The binder covers a surface of its target, a DUF3806 domain-containing protein from Bacteroidota, where loops and strands present aromatic side chains among acidic and other polar ones, with a helical stretch alongside. The binder is a 90-residue miniprotein that meets this surface with an N-terminal loop and two helices.

Target sequence: MNSDQQKIKSLLTKLVEGQEFKIKPATKEQIDIFTQRAVDNNVDSKVIQQLVDLYEVADFFNYEIIIGFHHCDDLTIFEWWGDKELWLGQRDFNTLRWTNNKFCLGDASTISFSADYEFDTLIELIEGCIKDIDKANYLDQQTK

Starting binder: GKSHKGKVMRRNVNKEDIEEVVEMMKDYLENFREQAKNPDFHKIVAKALEMLKAFFKMYVEKAKDKMDDDLKDRVDDVLDEMDDLLEELQ

In silico complex, binder last:
């Protein structure tokens, strides 16, 4: 497991800590399907590698209704907006996307990219999502 | 259309949270209708709306004991409008 994968596993394990949730990697066959589709859709090799790093740690990471990534062999990833745009998953009412050379959160109701919440790497996207989830959990503890 | 970027809903949802989400869904429906004016977007808008509807239903279920009759009616109106748009996109 390379250093990026170790970081991804650490982040996702911490997020589901204390929950009844099992992180399960994709199979080699599923990753090969994703990789071929990504190549066929002209996805940059550096993006493919980051997503493969994720899928080798966790396929279909779907934690309640808070955050979830599609199965790596799900065609939905490539059926968003247009060529070279990916629909990676969901965080609440926001989509997790790759578009305009960024990993980003998009408004679930707009199929066009918004530049308001974007990241250079997949790990930064995951860290950003966790930061927002932690903030919401803190506020939840303070209200009754 | 309005954007609700970065919004993360709390696990212990109260009535005000549901009211905010209901208004957000109305804004999202307006955005979907505008985008659906282009027939090339019907398939992807339908897929996005199906996902949003599923999340909305799960969210409302988590908070159903916090809703009065008026809020329940407003939720039902939003769900009906989502279904109407989905039918139009087919």
């Amino acid at each position: 497991m390379n250093s990026d994968q170790q970081k991804i596993k650490s982040l996702l394990t911490k997020l589901v800590e204390g929950q009844e949730f099992k992180i399960k990697p994709a199979t080699k066959e599923q990753i090969d399907i994703f990789t071929q589709r990504a190549v066929d859709n002209n996805v940059d090799s550096k993006v493919i590698q980051q997503l493969v790093d994720l899928y080798e740690v966790a396929d279909f990471f779907n934690y309640e209704i808070i955050i979830g990534f599609h199965h790596c062999d799900d065609l939905t990833i490539f059926e968003w907006w247009g060529d070279k745009e990916l629909w990676l998953g969901q965080r609440d009412f926001n989509t997790l996307r790759w578009t305009n050379n960024k990993f980003c959160l998009g408004d679930a109701s707009t199929i066009s990219f918004s530049a308001d919440y974007e990241f250079d790497t997949l790990i930064e996207l995951i860290e950003g999502c966790i930061k927002d989830i932690d903030k919401a959990n803190y506020l939840d503890q303070q209200t009754k | 259309g309005k954007s609700h970027k970065g919004k993360v809903m709390r696990r212990n949802v109260n009535k005000e949270d549901i009211e905010e989400v209901v208004e957000m869904m109305k804004d999202y429906l307006e955005n979907f209708r505008e985008q659906a004016k282009n027939p090339d977007f019907h398939k992807i808008v339908a897929k996005a709306l199906e996902m949003l509807k599923a999340f909305f239903k799960m969210y409302v279920e988590k908070a159903k004991d916090k809703m009065d009759d008026d809020l329940k009616d407003r939720v039902d109106d939003v769900l009906d409008e989502m279904d109407d748009l989905l039918e139009e996109l087919q």

All structures and outcomes here are computed predictions, and none has been measured.

## Step 1: position 59

Substituting Y to M at position 59, in the binder's second helix, leaves predicted binding unchanged. Methionine rests against target F93 as tyrosine does, so this contact seems not to require a ring. The starting design remains the best design so far, and only substitutions that improve on the best are carried forward.

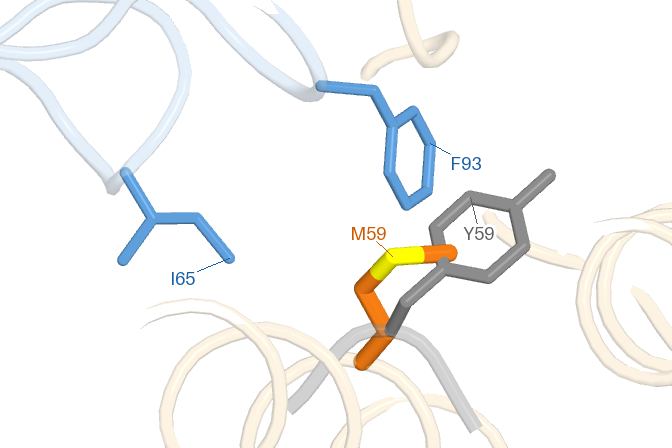
Y to M at position 59 near target I65 and F93, with the old side chain gray, the new one orange and target residues blue. These views use one predicted model apiece and draw its polar contacts as dashes; a bond that most other predictions lack is treated as absent in the text.

## Step 2: position 44

In the second helix, I to H at position 44 makes no clear difference in silico. Histidine keeps isoleucine's contact with target W80, reaches W81 and hydrogen-bonds to the E79 backbone. Burying a more polar side chain may cost what these additions return.

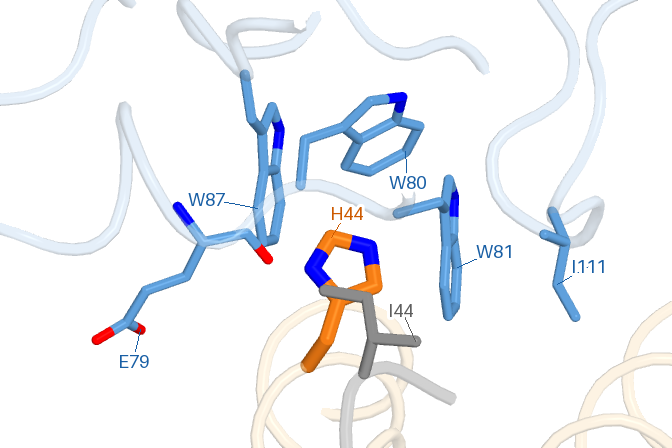
I to H at position 44, with target E79, W80 and W81.

## Step 3: position 8

The loop substitution V to L at position 8 is predicted to bind about as well as the start. Leucine trades target I133 for D92 while staying against R91, D132 and A136. The extra carbon appears to rearrange the packing without improving it.

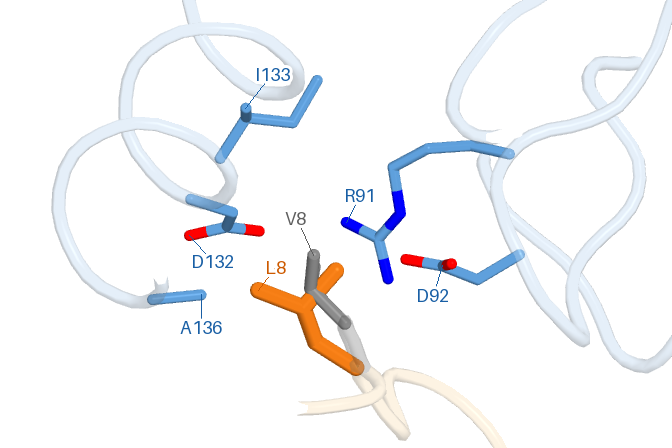
V to L at position 8 among target R91, D92, D132, I133 and A136.

## Step 4: position 28

With Y to Q at position 28, in the first helix, predicted binding holds steady. Both side chains touch target D107 and S109. Glutamine hydrogen-bonds to the target backbone at A108 and S109 instead of F93, plausibly an even exchange.

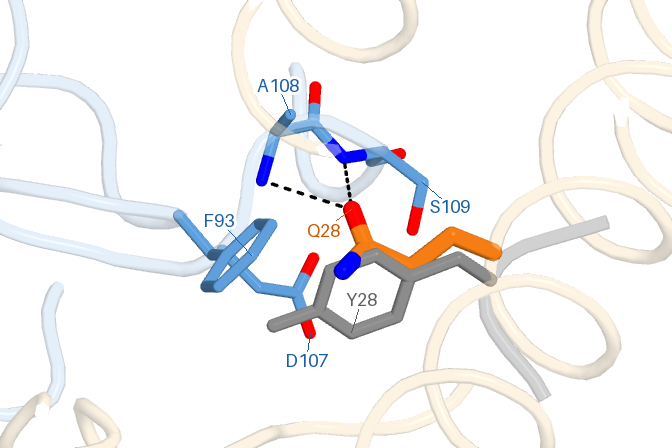
Y to Q at position 28, with target F93, D107, A108 and S109.

## Step 5: position 59

Changing Y to W at position 59 is expected neither to help nor to hurt. The larger ring still lies against target F93. Tyrosine, methionine and tryptophan fare alike, suggesting that several bulky side chains can cover this spot.

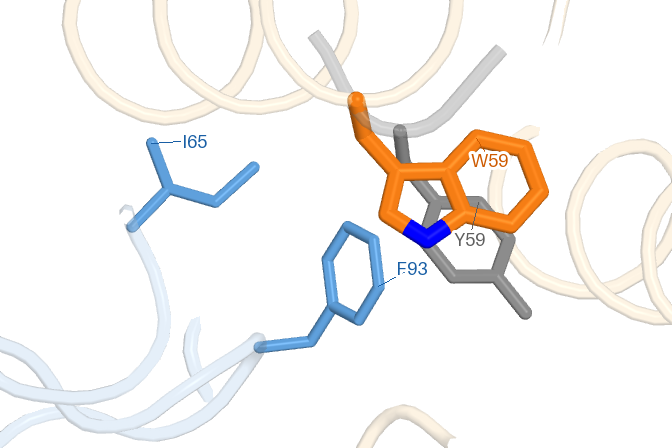
Y to W at position 59 beside target I65 and F93.

## Step 6: positions 7 and 35

Together, K to R at position 7 in the loop and Q to E at position 35 in the first helix leave predicted binding unchanged. Position 7 bonds to target R91 and N94 through its own backbone, which arginine preserves. Glutamate keeps the hydrogen bond to the backbone of target I111, loses the one to S109 and touches T110.

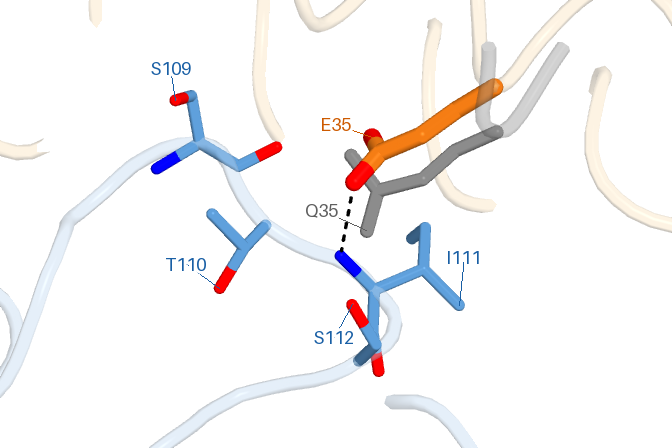
Q to E at position 35, with target S109, T110 and I111.

## Step 7: position 4

The variant with H to R at position 4, in the loop, roughly matches the start in silico. Histidine's backbone hydrogen-bonds to target D107, whereas arginine finds no lasting partner. That bond may contribute little.

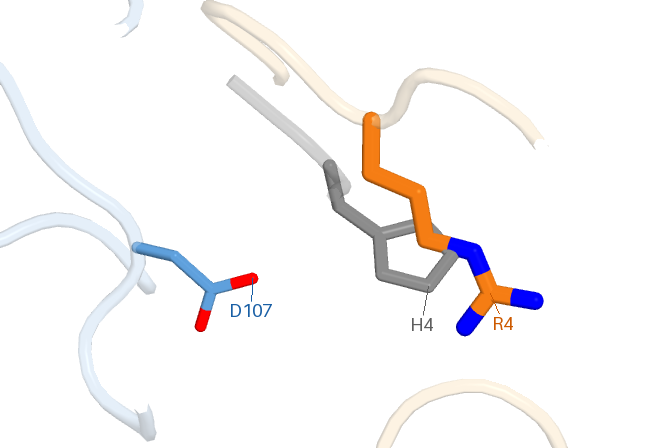
H to R at position 4 near target D107.

## Step 8: position 11

Another loop substitution, R to P at position 11, has no evident effect on predicted binding. Arginine's salt bridge to target E64 and contact with I66 give way to a proline contact with D140. Surface salt bridges compete with water, which may explain why this one is dispensable.

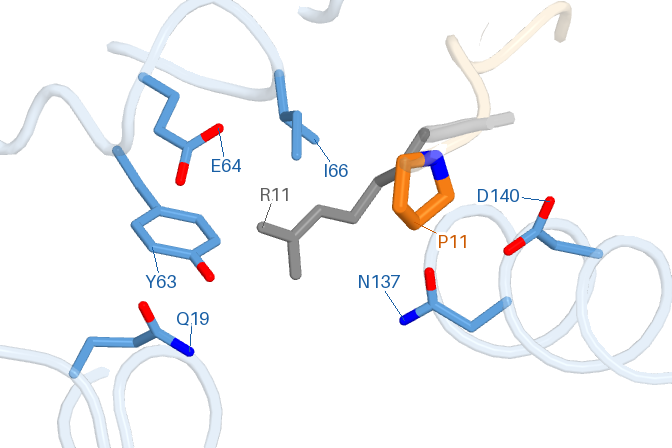
R to P at position 11, with target E64, I66 and D140.

## Step 9: position 62

Predicted binding stays level after K to R at position 62, in the second helix. Lysine leans on target I65, while arginine pairs with the negative charge of E64. One modest interaction appears to replace another.

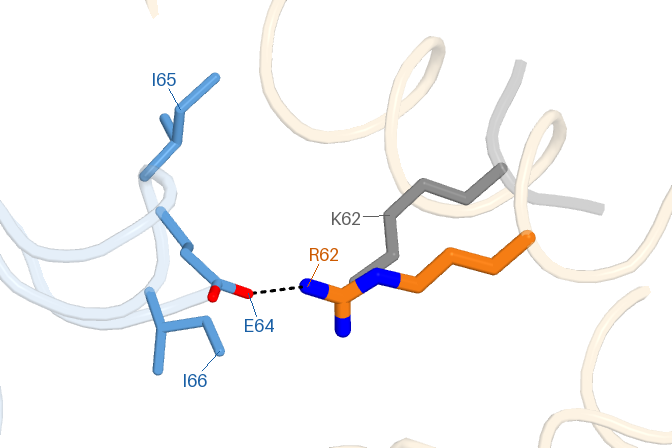
K to R at position 62 beside target E64, I65 and I66.

## Step 10: position 48

The design with A to L at position 48, in the second helix, outperforms the start in silico. Alanine's methyl group reaches only target W80, but leucine extends to W87 and I111 as well. It probably fills a hydrophobic hollow, burying nonpolar surface without bringing polar atoms that need partners. This becomes the best design so far.

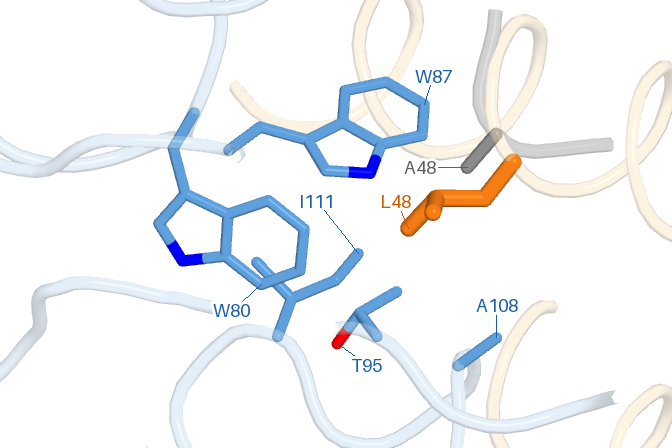
A to L at position 48 among target W80, W87 and I111.

## Step 11: position 55

Predicted binding is improved by F to Q at position 55, two turns along the same helix. Phenylalanine lies against target Q90, D92 and F93, but offers the polar groups no hydrogen bonds. Glutamine stays against D92 and F93 while bonding to Q90, D92 and the I65 backbone. Its amide, both donor and acceptor, seems to suit this polar patch. The best design so far now carries L48 and Q55.

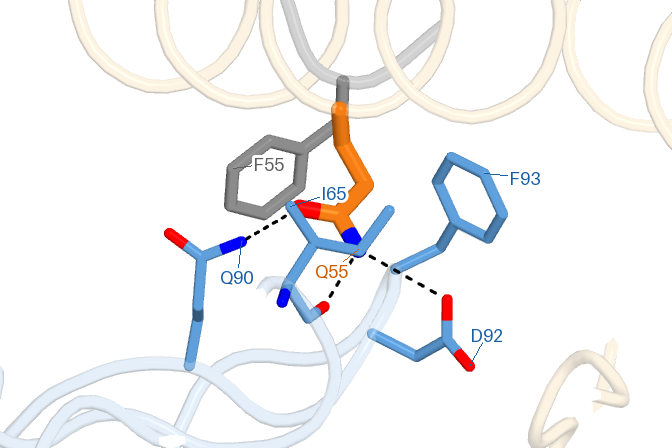
F to Q at position 55, with target I65, Q90, D92 and F93.

## Step 12: position 10

In the loop, R to N at position 10 leaves predicted binding about the same. Arginine touches target L139 and forms a salt bridge with D140. With asparagine, the binder settles into a shifted position and the new residue only grazes target E64 and I66. The contacts do not explain why the losses are tolerated.

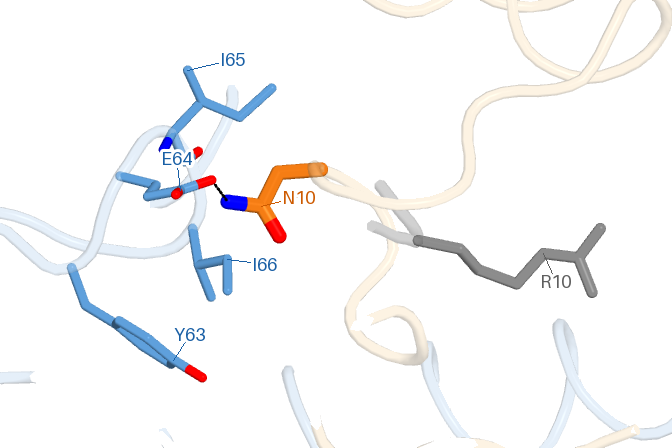
R to N at position 10 near target E64 and I66, with the old binder overlaid on the new pose.

## Step 13: positions 35 and 55

Combining Q to E at position 35 with Q to R at position 55 is expected to hurt binding. Glutamate exchanges a hydrogen bond to the backbone of target S109 for one to T110. Arginine bonds to the backbones of target I65 and D92, but lacks glutamine's bonds to the Q90 and D92 side chains. It may fit that patch poorly, although neither substitution is tested alone.

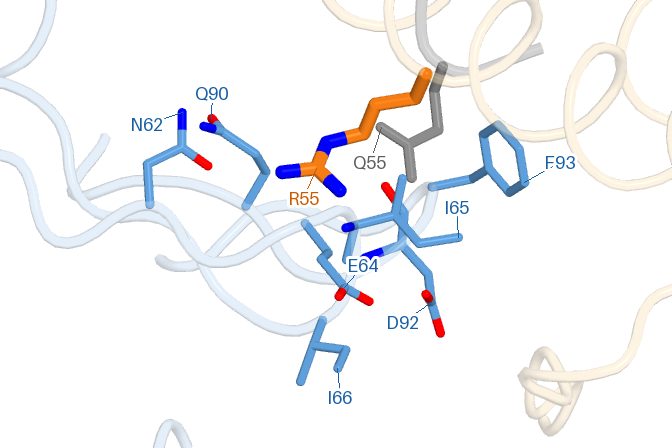
Q to R at position 55, with target I65, Q90, D92 and F93.

## Step 14: positions 9 and 35

With M to Y at position 9 and Q to E at position 35, the binder is predicted to bind worse. In the loop, methionine contacts target D92 and F93, and tyrosine leaves both for D140. Glutamate behaves as in step 13. It is tolerated in step 6, but with a different partner and background, so either substitution could contribute here.

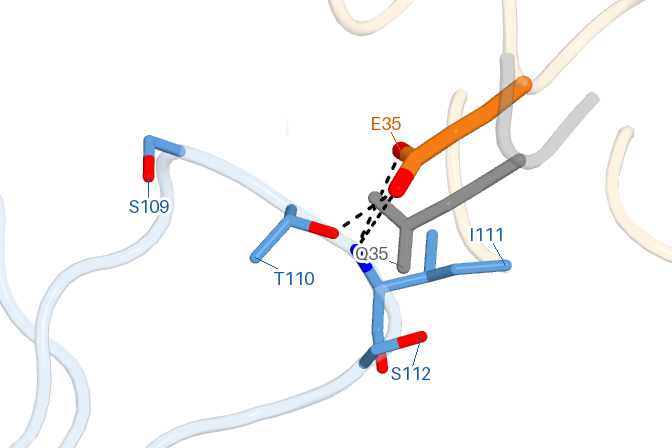
Q to E at position 35 beside target S109, T110 and I111.

## Step 15: position 58

Substituting M to F at position 58, in the second helix, is neutral in silico. The ring keeps methionine's contact with target I65 and adds I66, while binder S3 loses a hydrogen bond to target D116. More hydrophobic contact does not automatically pay.

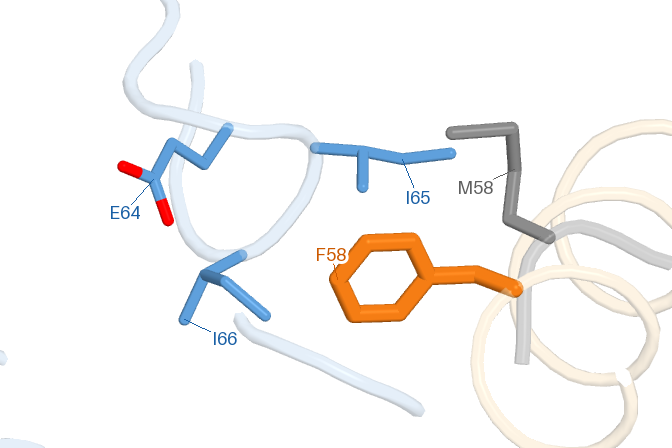
M to F at position 58, with target E64, I65 and I66.

## Step 16: positions 21 and 52

The pair V to M at position 21 and L to V at position 52 is predicted to bind better. These residues, in the first and second helices respectively, touch target F93 before and after, and the smaller V52 gives up target A108. Growing one side chain while shrinking the other may improve the fit around F93, though the loop's contacts also change and the two effects cannot be separated. Both join the best design so far.

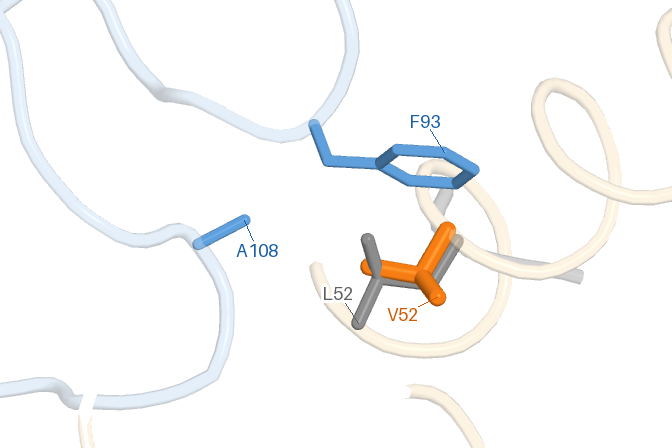
L to V at position 52 near target F93 and A108.

## Step 17: position 10

On this new background, R to N at position 10 leaves predicted binding unchanged. Arginine touches target L139 and T143 and bonds to the L139 backbone, while asparagine holds no persistent contact. As in step 12, the arginine appears dispensable.

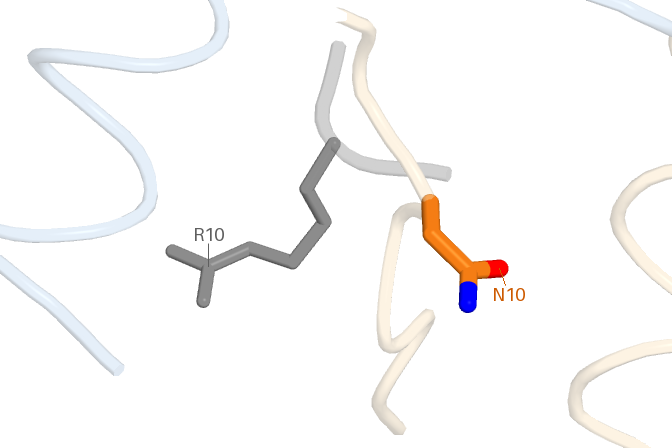
R to N at position 10, with the old binder overlaid on the new pose and no target residue near enough to draw.

## Step 18: positions 25 and 55

The variant with M to Y at position 25 and Q to I at position 55 underperforms in silico. In the first helix, tyrosine meets target F93 as methionine does. Isoleucine stays against target D92 and F93 but cannot make glutamine's hydrogen bonds. That loss is a plausible cause, consistent with step 11, although the bulkier tyrosine may also matter.

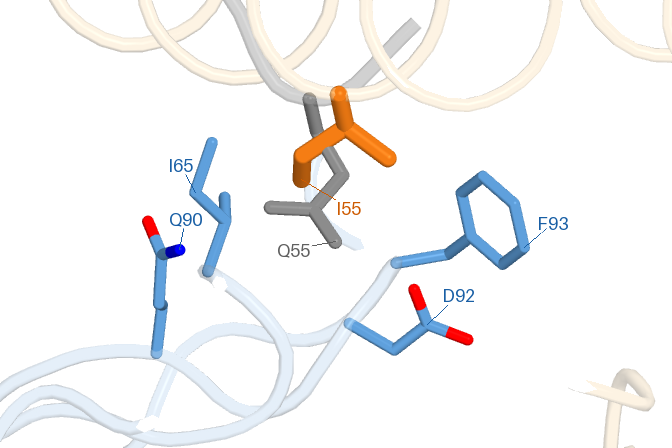
Q to I at position 55, with target I65, Q90, D92 and F93.

## What the predictions favor

The best design overall comes from step 16. It differs from the start by M21, L48, V52 and Q55, and is predicted to bind far better, with a confidently modelled interface.

Final binder: GKSHKGKVMRRNVNKEDIEEMVEMMKDYLENFREQAKNPDFHKIVAKLLEMVKAQFKMYVEKAKDKMDDDLKDRVDDVLDEMDDLLEELQ

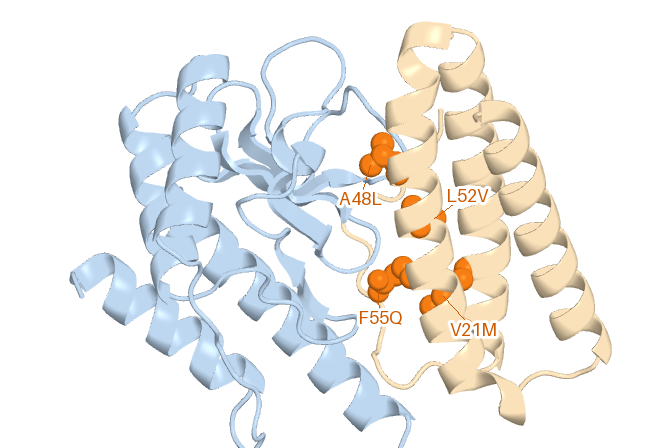
The final complex, with the target pale blue, the binder pale orange and side chains that differ from the start as orange spheres.

The predictions favor two helices that cover the target's aromatic residues and satisfy the polar groups beside them. At binder position 48, they prefer a larger nonpolar side chain, leucine over alanine, against target W80 and W87. At position 55, they prefer glutamine, whose neutral amide bonds to target Q90, D92 and the I65 backbone. Around target F93, they favor a largely hydrophobic cradle that includes binder positions 24, 25, 28 and 59, with M21 and V52 taken as a pair.

The loop tolerates the single substitutions tried at positions 4, 8, 10 and 11, and those at helical positions 28, 44, 58, 59 and 62 bring no predicted gain. The predictions argue against phenylalanine at position 55 and against the binder combinations E35 with R55, Y9 with E35, and Y25 with I55.